The target is a two-component system response regulator from Nitrospirales.

Target sequence: MNSNAENASESPSSGDSSDLPPPRILVVEDDAAAANVLSITLPKLGYVVAGTVSTGEAAIEHMKRERPDLAMMDIRLEGRMDGIKTAQIAQDQFDVPVVYMTAYTGTLAFQCVLGTDPRTQLSKPFTKRDIKAAIDLALSQAKLNNSNPPLAL

Starting binder: SSEEDETPEERRARLERELNAELIMMAEYLREELRRNPGGISPEFRRRVRAGKRVLRRDVLDQDVSEETRRLAREANRLLEELLRNQ

In silico complex, binder last:
């Protein structure tokens, strides 16, 4: 039954409470072992895996079909489209928040330019607590940017 | 299984390789932003670009880095300056 993940489509007056369906997470990772670990771990943390893809192009194609609530994004992806370009498209065109995954810390200069919160960045290998903290923070920040609906709700 | 066989010199070289990769990615990102913003950038993005330029100078340009790293950082810095100069 896929309706439990998409039950908001039938709610005539959802009330905008924080009791939303589990967030759907797209995993963008070219290391198959890391992607598999995330696919097992994310459901145990209360998230739904929207999919796993290994390239930026595949990530964008997935978002065109079904927008996830958040993307976990390896900074280095296969090919020349890096995770930063993919993340910019996700944010700018699909309004999808991003949690970066990296084997190394990028320069602080680049983080300043990107405007990323370092608390929503994961260094490999990361723990279950690290994953949950980063995703929950990124989702919370995205909700604040959308602001609460008008009181006429 | 720690990094017991990595000397300080080897660690510095590894960190510079990682930094170079990030500087290349940063330059590509900045070139796209210039293309997307020929008439100028938002005040918020402008503040972030200024902060990034300041940190790039402090943490890379003012440091003892290889000539390759310095060249890559100067390229990124030039692109940051172009973003700040656009009307």
């Amino acid at each position: 039954m896929n309706s439990n993940a998409e039950n908001a489509s039938e709610s005539p007056s959802s009330g905008d409470s924080s009791d939303l369906p589990p967030p759907r997470i797209l995993v963008v990772e070219d290391d198959a072992a890391a992607a598999n670990v995330l696919s097992i771990t994310l459901p145990k943390l209360g998230y739904v895996v929207a999919g796993t893809v290994s390239t930026g192009e595949a990530a964008i194609e997935h978002m065109k079909r079904e927008r996830p609530d958040l993307a976990m994004m390896d900074i280095r992806l296969e090919g020349r489209m890096d995770g930063i370009k993919t993340a910019q498209i996700a944010q700018d065109q699909f309004d999808v928040p991003v949690v970066y995954m990296t084997a190394y810390t990028g320069t602080l200069a680049f983080q300043c330019v990107l405007g990323t919160d370092p608390r929503t960045q994961l260094s490999k290998p990361f723990t279950k607590r690290d994953i949950k903290a980063a995703i929950d923070l990124a989702l919370s920040q995205a909700k604040l940017n959308n602001s609460n609906p008008p009181l006429a709700l | 299984s720690s990094e017991e066989d990595e000397t300080p010199e080897e660690r510095r070289a590894r960190l510079e390789r990682e930094l170079n990769a990030e500087l290349i990615m940063m330059a590509e990102y900045l070139r796209e932003e210039l293309r997307r913003n020929p008439g100028g950038i938002s005040p918020e993005f402008r503040r972030r670009v200024r902060a990034g330029k300041r940190v790039l100078r402090r943490d890379v340009l003012d440091q003892d880095v290889s000539e390759e790293t310095r060249r890559l950082a100067r390229e990124a810095n030039r692109l940051l300056e172009e973003l700040l100069r656009n009307q």

Every structure here is predicted, and every binding outcome is computed from those structures rather than measured.

## Mutant 1

Problem: Binder Glu22 rests on target Tyr104 and Gly106, while Glu18 and Asp59 graze target Tyr104 and Leu108, respectively. What do the swaps E18Q, E22T and D59N do?

Solution: Computed binding holds about level, so the starting binder remains the parent sequence, the best so far. Gln18 and Thr22 hydrogen-bond to target Thr105, and Thr22 meets target Gly106, Thr107 and Phe110, perhaps offsetting the lost Tyr104 contact.

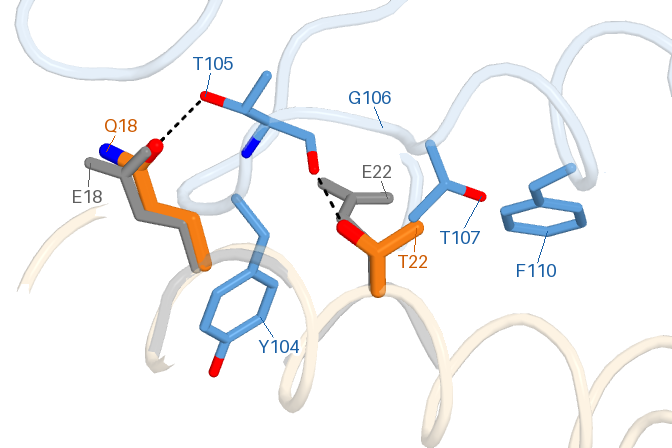
E22T and E18Q near target Tyr104, Thr105 and Phe110, with the old binder overlaid on the new pose (old side chains gray, new orange, target blue). Dashes in these pictures mark polar contacts in a single prediction; only those that persist from model to model count as bonds in the text.

## Mutant 2

Problem: Gly52, in binder helix 2, lightly touches target Ala109, Cys112 and Val113. How does G52Y fare?

Solution: It is predicted to impair binding severely. No reliable complex emerges, probably because the helix lies too close to the target to admit a ring.

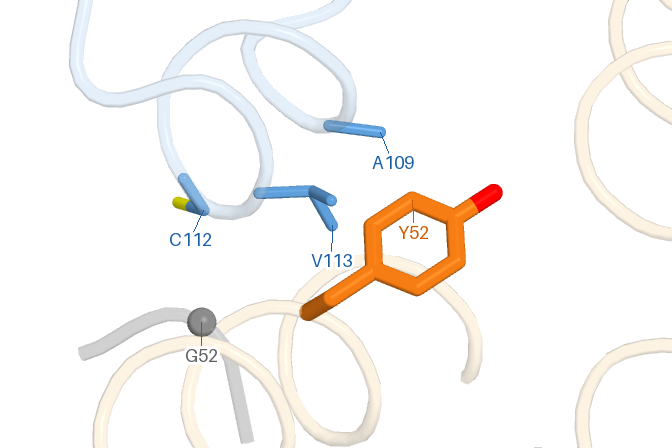
G52Y beside target Ala109, Cys112 and Val113.

## Mutant 3

Problem: Binder Met25 contacts target Ile75 and Asp82, Met26 target Ala109 and Phe110, and Val55 target Leu108 and Ala109; Leu80 skims target Val113. What follows from M25E, M26F, V55P and L80M?

Solution: Computed binding goes down sharply, leaving the pose uncertain. Proline may disrupt helix 2, though no swap is tested alone.

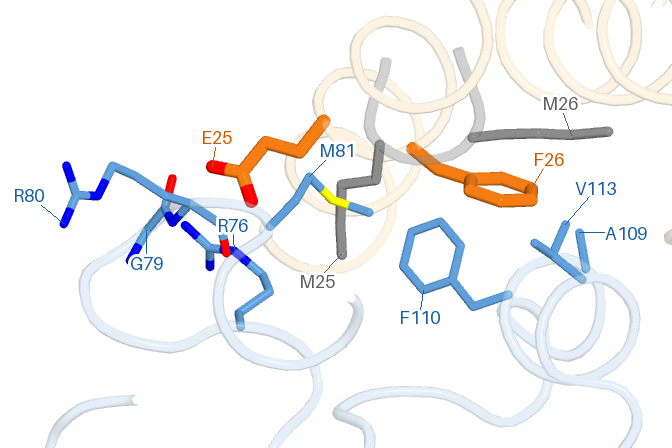
M25E and M26F with target Arg76, Ala109 and Phe110.

## Mutant 4

Problem: E22F, M26F and G52N alter binder residues facing target Tyr104 and Gly106, Ala109 and Phe110, and the Cys112 area, respectively. What is their joint effect?

Solution: They are expected to hurt binding badly. The binder has no dependable placement, and added bulk at three sites may hold the surfaces apart.

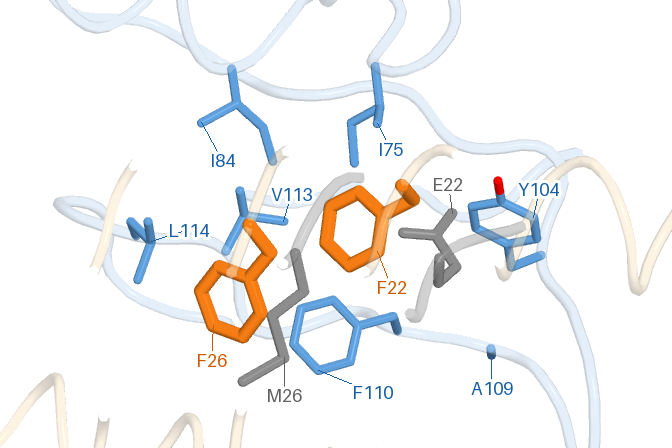
E22F and M26F near target Tyr104, Ala109 and Phe110.

## Mutant 5

Problem: In binder helix 1, Glu18 brushes target Tyr104, Glu22 lies against it and Gly106, and Glu32 grazes target Lys85. What happens with E18L, E22R and E32F?

Solution: Computed binding drops steeply, with no trustworthy pose. Removing three acids and adding a base may suit a surface bearing target Arg76 and Lys85 poorly.

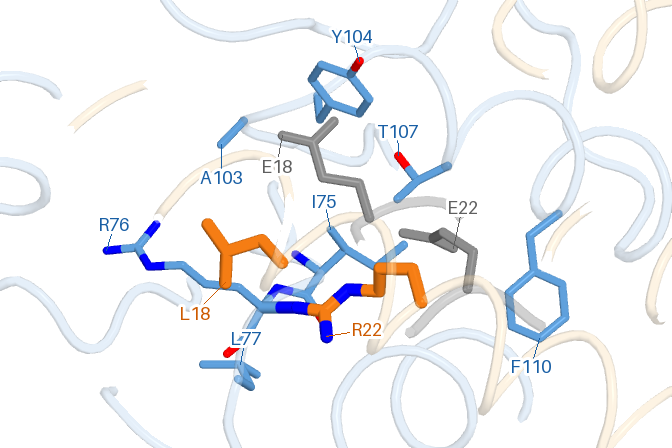
E22R and E18L near target Arg76, Tyr104 and Phe110.

## Mutant 6

Problem: Binder Glu32 only just reaches target Lys85. What does E32Q do alone?

Solution: It is predicted to improve binding and joins the parent sequence. Neutral Gln32 has no lasting target contact, but binder Asp59 now rests on target Thr107. The benefit may be indirect, since the local contacts do not explain it.

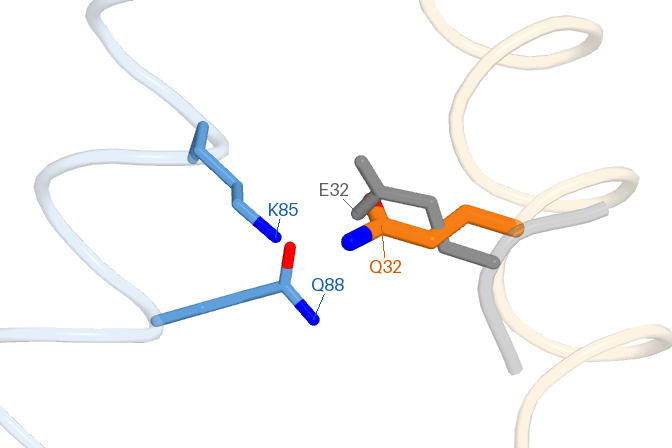
E32Q with target Lys85 and Gln88.

## Mutant 7

Problem: Binder Glu18 now contacts target Ala103, Glu22 hydrogen-bonds to target Thr105 and touches Phe110, and Arg36 skims target Gln88. How do E18D, E22K and R36Q compare?

Solution: Computed binding falls far below the parent sequence, without a convincing complex. As in mutant 5, positive charge at binder position 22 is a suspect, though never isolated.

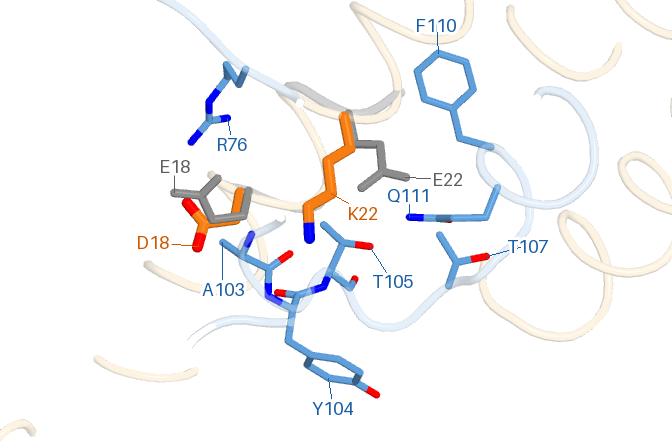
E22K and E18D overlaid on the earlier pose, near target Ala103, Thr105 and Phe110.

## Mutant 8

Problem: Phe45, in binder helix 2, leans on target Val113. What comes of F45T?

Solution: The swap is expected to hurt binding. Thr45 makes no steady contact, binder Arg48 loses its hydrogen bonds to the target backbone at Val113 and Leu114, and Asp59 leaves target Thr107. The large ring probably helps seat the whole helix.

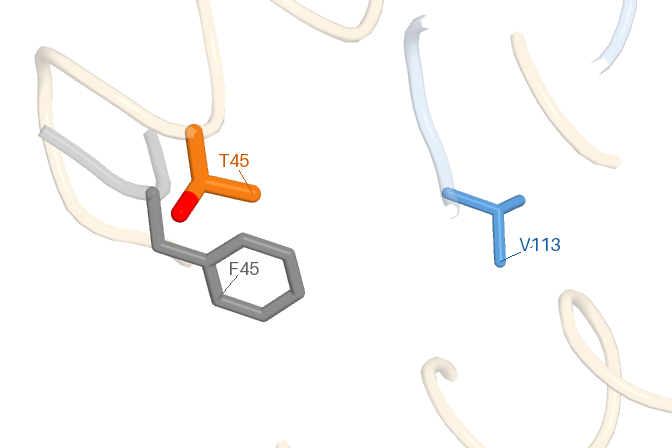
F45T beside target Val113.

## Mutant 9

Problem: Binder Gly52 still grazes target Ala109, Cys112 and Val113. What does G52Y do with E32Q present?

Solution: Again, computed binding goes down greatly and no clear pose forms. The repeat supports the idea that this spot lacks room for tyrosine.

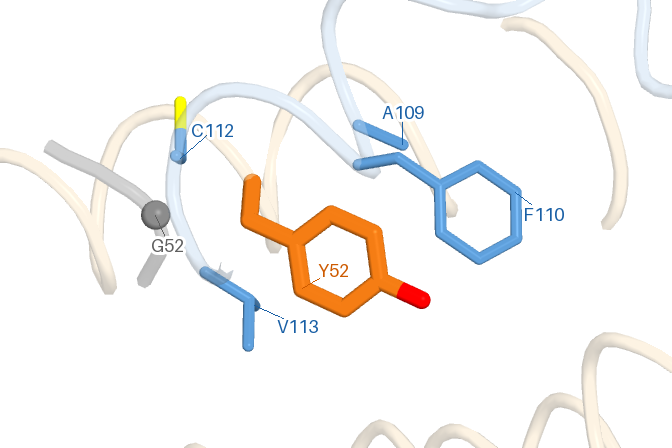
G52Y among target Ala109, Phe110, Cys112 and Val113.

## Mutant 10

Problem: Binder Ala21 sits against target Arg76, while Leu19 brushes target Thr105 and Thr107, and Leu30 target Val113. What about L19I, A21R and L30P?

Solution: The set is predicted to impair binding heavily, and the pose is unresolved. Arg21 could repel target Arg76, or Pro30 could break helix 1.

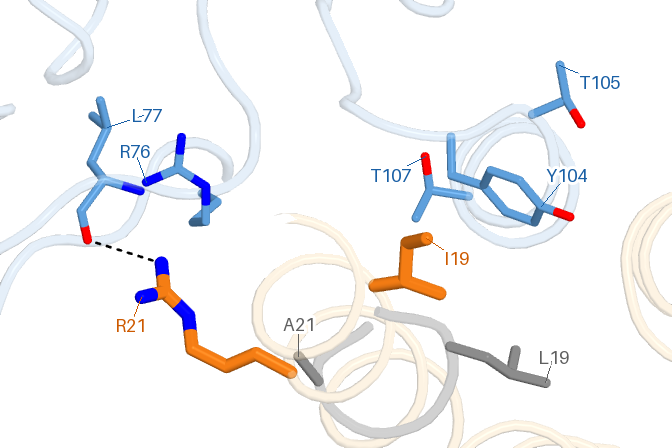
A21R and L19I near target Arg76, Thr105 and Thr107.

## Mutant 11

Problem: Leu56, in binder helix 2, covers target Ala109. How does L56Y turn out?

Solution: Computed binding goes down. Tyr56 keeps that contact, but binder Met26 loses target Ala109 and binder Asp59 loses target Thr107, suggesting that the bigger ring displaces its neighbors.

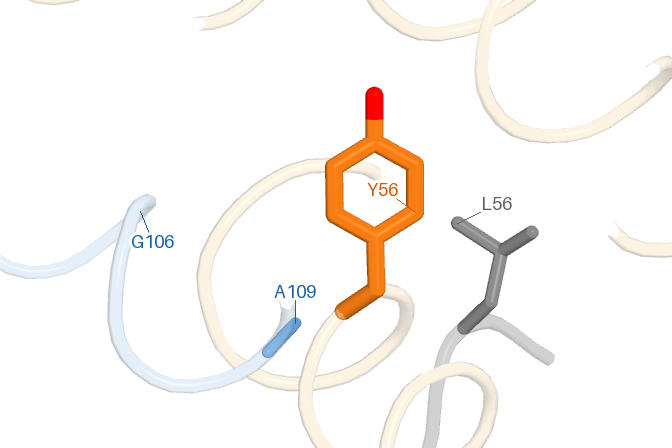
L56Y with target Gly106 and Ala109.

## Mutant 12

Problem: Tyr29, in binder helix 1, nestles among target Ile84, Phe110, Val113 and Leu114. What is the effect of Y29M?

Solution: It is expected to hurt binding greatly, with no credible complex. Methionine is also hydrophobic, so this patch seems to need the broad, rigid ring.

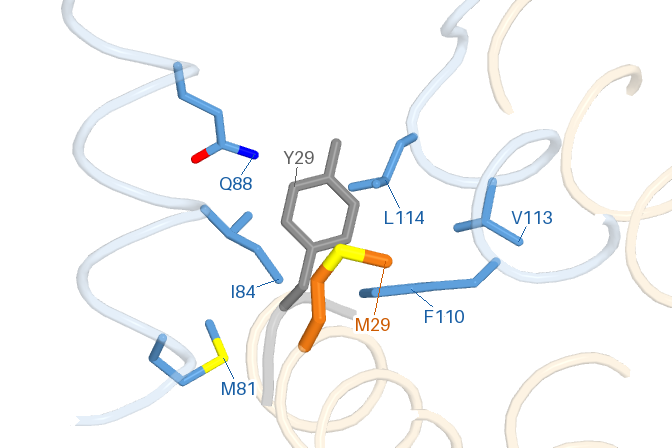
Y29M among target Ile84, Phe110, Val113 and Leu114.

## Mutant 13

Problem: Binder Tyr29 occupies that patch, Val55 meets target Leu108 and Ala109, Leu19 skims target Thr105 and Thr107, and Glu33 target Gln88. What do L19V, Y29G, E33P and V55Q bring?

Solution: Computed binding plunges, and placement is uncertain. Losing the ring may suffice, while glycine and proline also tend to destabilize helices.

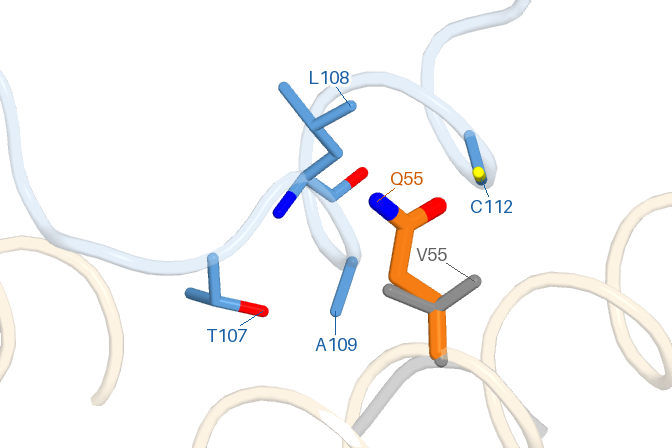
V55Q overlaid on the earlier pose, beside target Leu108 and Ala109.

## Mutant 14

Problem: Binder Arg48 hydrogen-bonds to the target backbone at Val113 and Leu114, Glu18 touches target Ala103, and Leu19 and Tyr29 sit as before. How do E18A, L19G, Y29D and R48K fare?

Solution: They are predicted to impair binding drastically. No reliable pose appears, plausibly because Asp29 brings charge to a hydrophobic patch, though the other swaps may contribute.

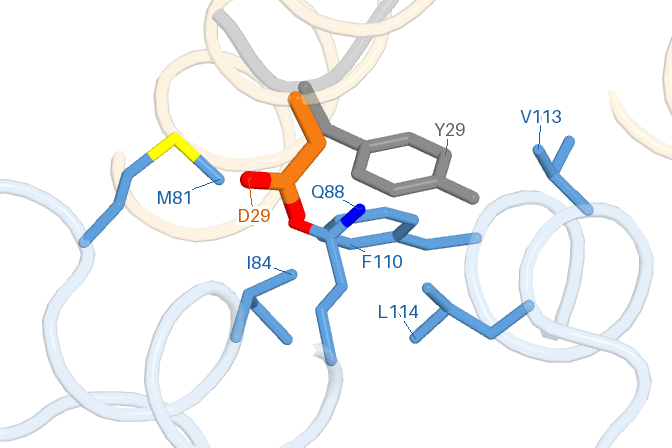
Y29D overlaid on the earlier pose, near target Ile84, Phe110 and Leu114.

## Mutant 15

Problem: Binder Met25 lies on target Ile75 and Arg76, Ala21 also meets that arginine, Arg36 grazes target Gln88, and loop residue Asp5 has no steady partner. What results from D5N, A21P, M25H and R36E?

Solution: Computed binding goes up, and all four swaps enter the parent sequence. His25 contacts target Ile75, Arg76, Ile84, Tyr104 and Phe110, hydrogen-bonding to Asp82 and Tyr104. Pro21 brushes target Tyr104, Glu36 brushes target Lys85, and Asn5 stays free. Binder Glu18 gains a hydrogen bond to target Thr105, and Leu19 reaches target Gly106. Histidine's polar ring seems suited to this partly polar pocket, but its share cannot be separated.

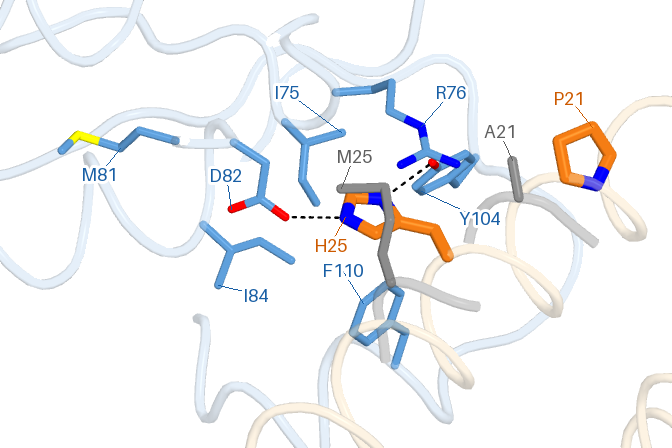
M25H and A21P with target Ile75, Arg76, Asp82 and Tyr104.

## Mutant 16

Problem: Binder Asp59 now hydrogen-bonds to target Thr107 and the Leu108 backbone, Leu80 skims target Val113, and Glu28 has no lasting contact. What do E28L, D59E and L80N do?

Solution: They are expected to hurt binding severely, leaving no clear pose. The longer Glu59 may overshoot its partners, or polar Asn80 may loosen the binder's core.

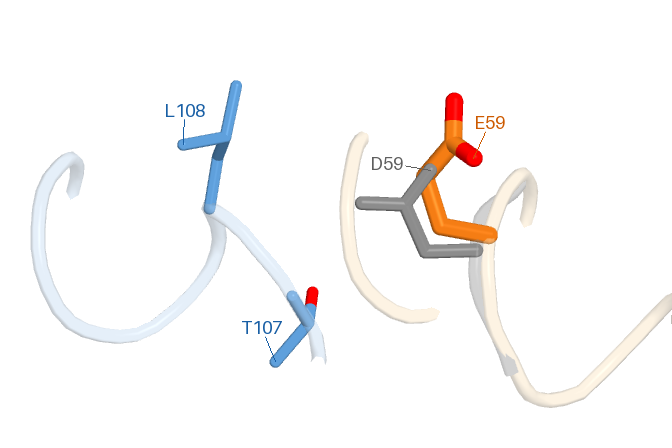
D59E overlaid on the earlier pose, beside target Thr107 and Leu108.

## Mutant 17

Problem: Binder Glu22 rests on target Tyr104 and Phe110, Arg58 grazes target Leu108, and Asp59 holds the same bonds. What follows from E22M, R58I and D59G?

Solution: Computed binding goes down. Met22 contacts target Thr107 and Phe110, Ile58 has no steady partner, and the Gly59 backbone hydrogen-bonds to target Tyr104. Binder His25 loses target Tyr104, and Glu18 its bond to target Thr105. These losses, along with Asp59's bonds, probably outweigh the gains.

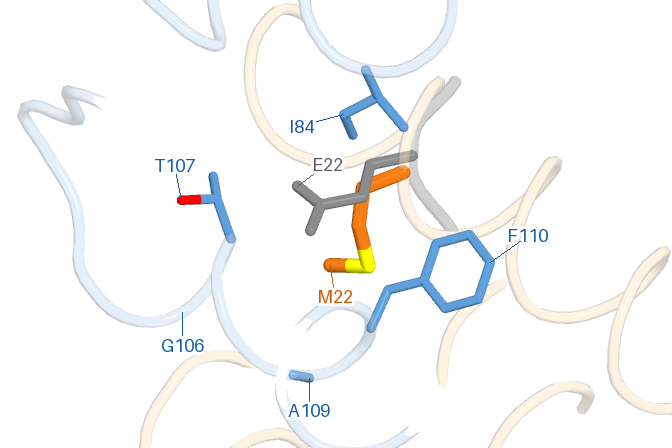
E22M near target Thr107 and Phe110, with the old binder overlaid on the new pose.

## Mutant 18

Problem: Binder Pro21, Gln32 and Glu33 lightly touch target Tyr104, Lys85 and Gln88, respectively. What happens with P21A, Q32D and E33Q?

Solution: The trio is predicted to improve binding and is kept. Ala21 grazes target Arg76 and Tyr104, Asp32 grazes target Lys85, and Gln33 has no stable contact. Binder Glu22 gains a hydrogen bond to the target Gly106 backbone, while Glu18 loses its bond to target Thr105. Removing proline may steady helix 1, but the contacts give no clear explanation.

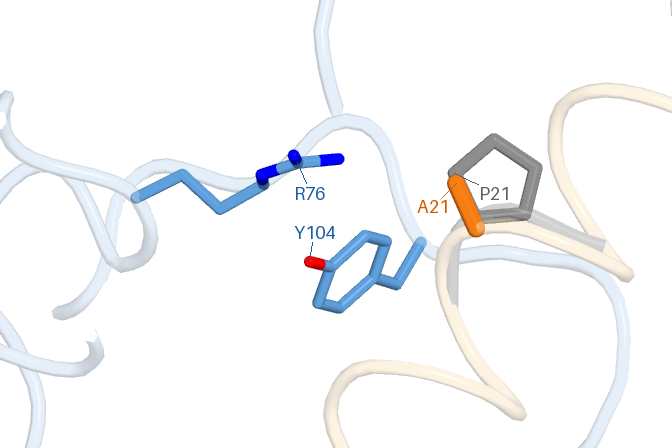
P21A beside target Arg76 and Tyr104.

## The resulting design

Mutant 18 is the best overall, carrying D5N, M25H, E32D, E33Q and R36E. Its predicted binding is far better than the starting binder's, and its confidently modelled interface includes a salt bridge from binder Glu36 to target Lys85.

Final binder: SSEENETPEERRARLERELNAELIHMAEYLRDQLRENPGGISPEFRRRVRAGKRVLRRDVLDQDVSEETRRLAREANRLLEELLRNQ

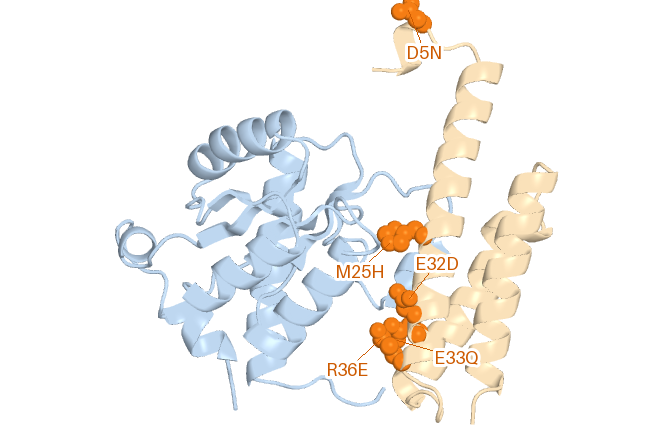
The final complex, with the target pale blue, the binder pale orange and side chains that differ from the start as orange spheres.

## What does this target want?

The predictions favor hydrophobic cover for the target helix from Leu108 to Leu114, supplied by binder Met26, Tyr29, Phe45, Ala51, Val55 and Leu56. Single swaps give the firmest guidance: keep aromatic rings at 29 and 45, and avoid tyrosine in place of Gly52 or Leu56.

Around this core, they favor well-placed polar side chains: binder His25 in the pocket by target Tyr104, Glu22 and Arg48 bonding to the target backbone, Asp59 at target Thr107 and Leu108, and Glu36 opposite target Lys85. These preferences rest on modelled contacts and combined swaps, so they are less certain. With the same caution, the predictions disfavor positive charge at binder positions 21 and 22, replacing Asp59 with glutamate or glycine, and proline at 30, 33 or 55.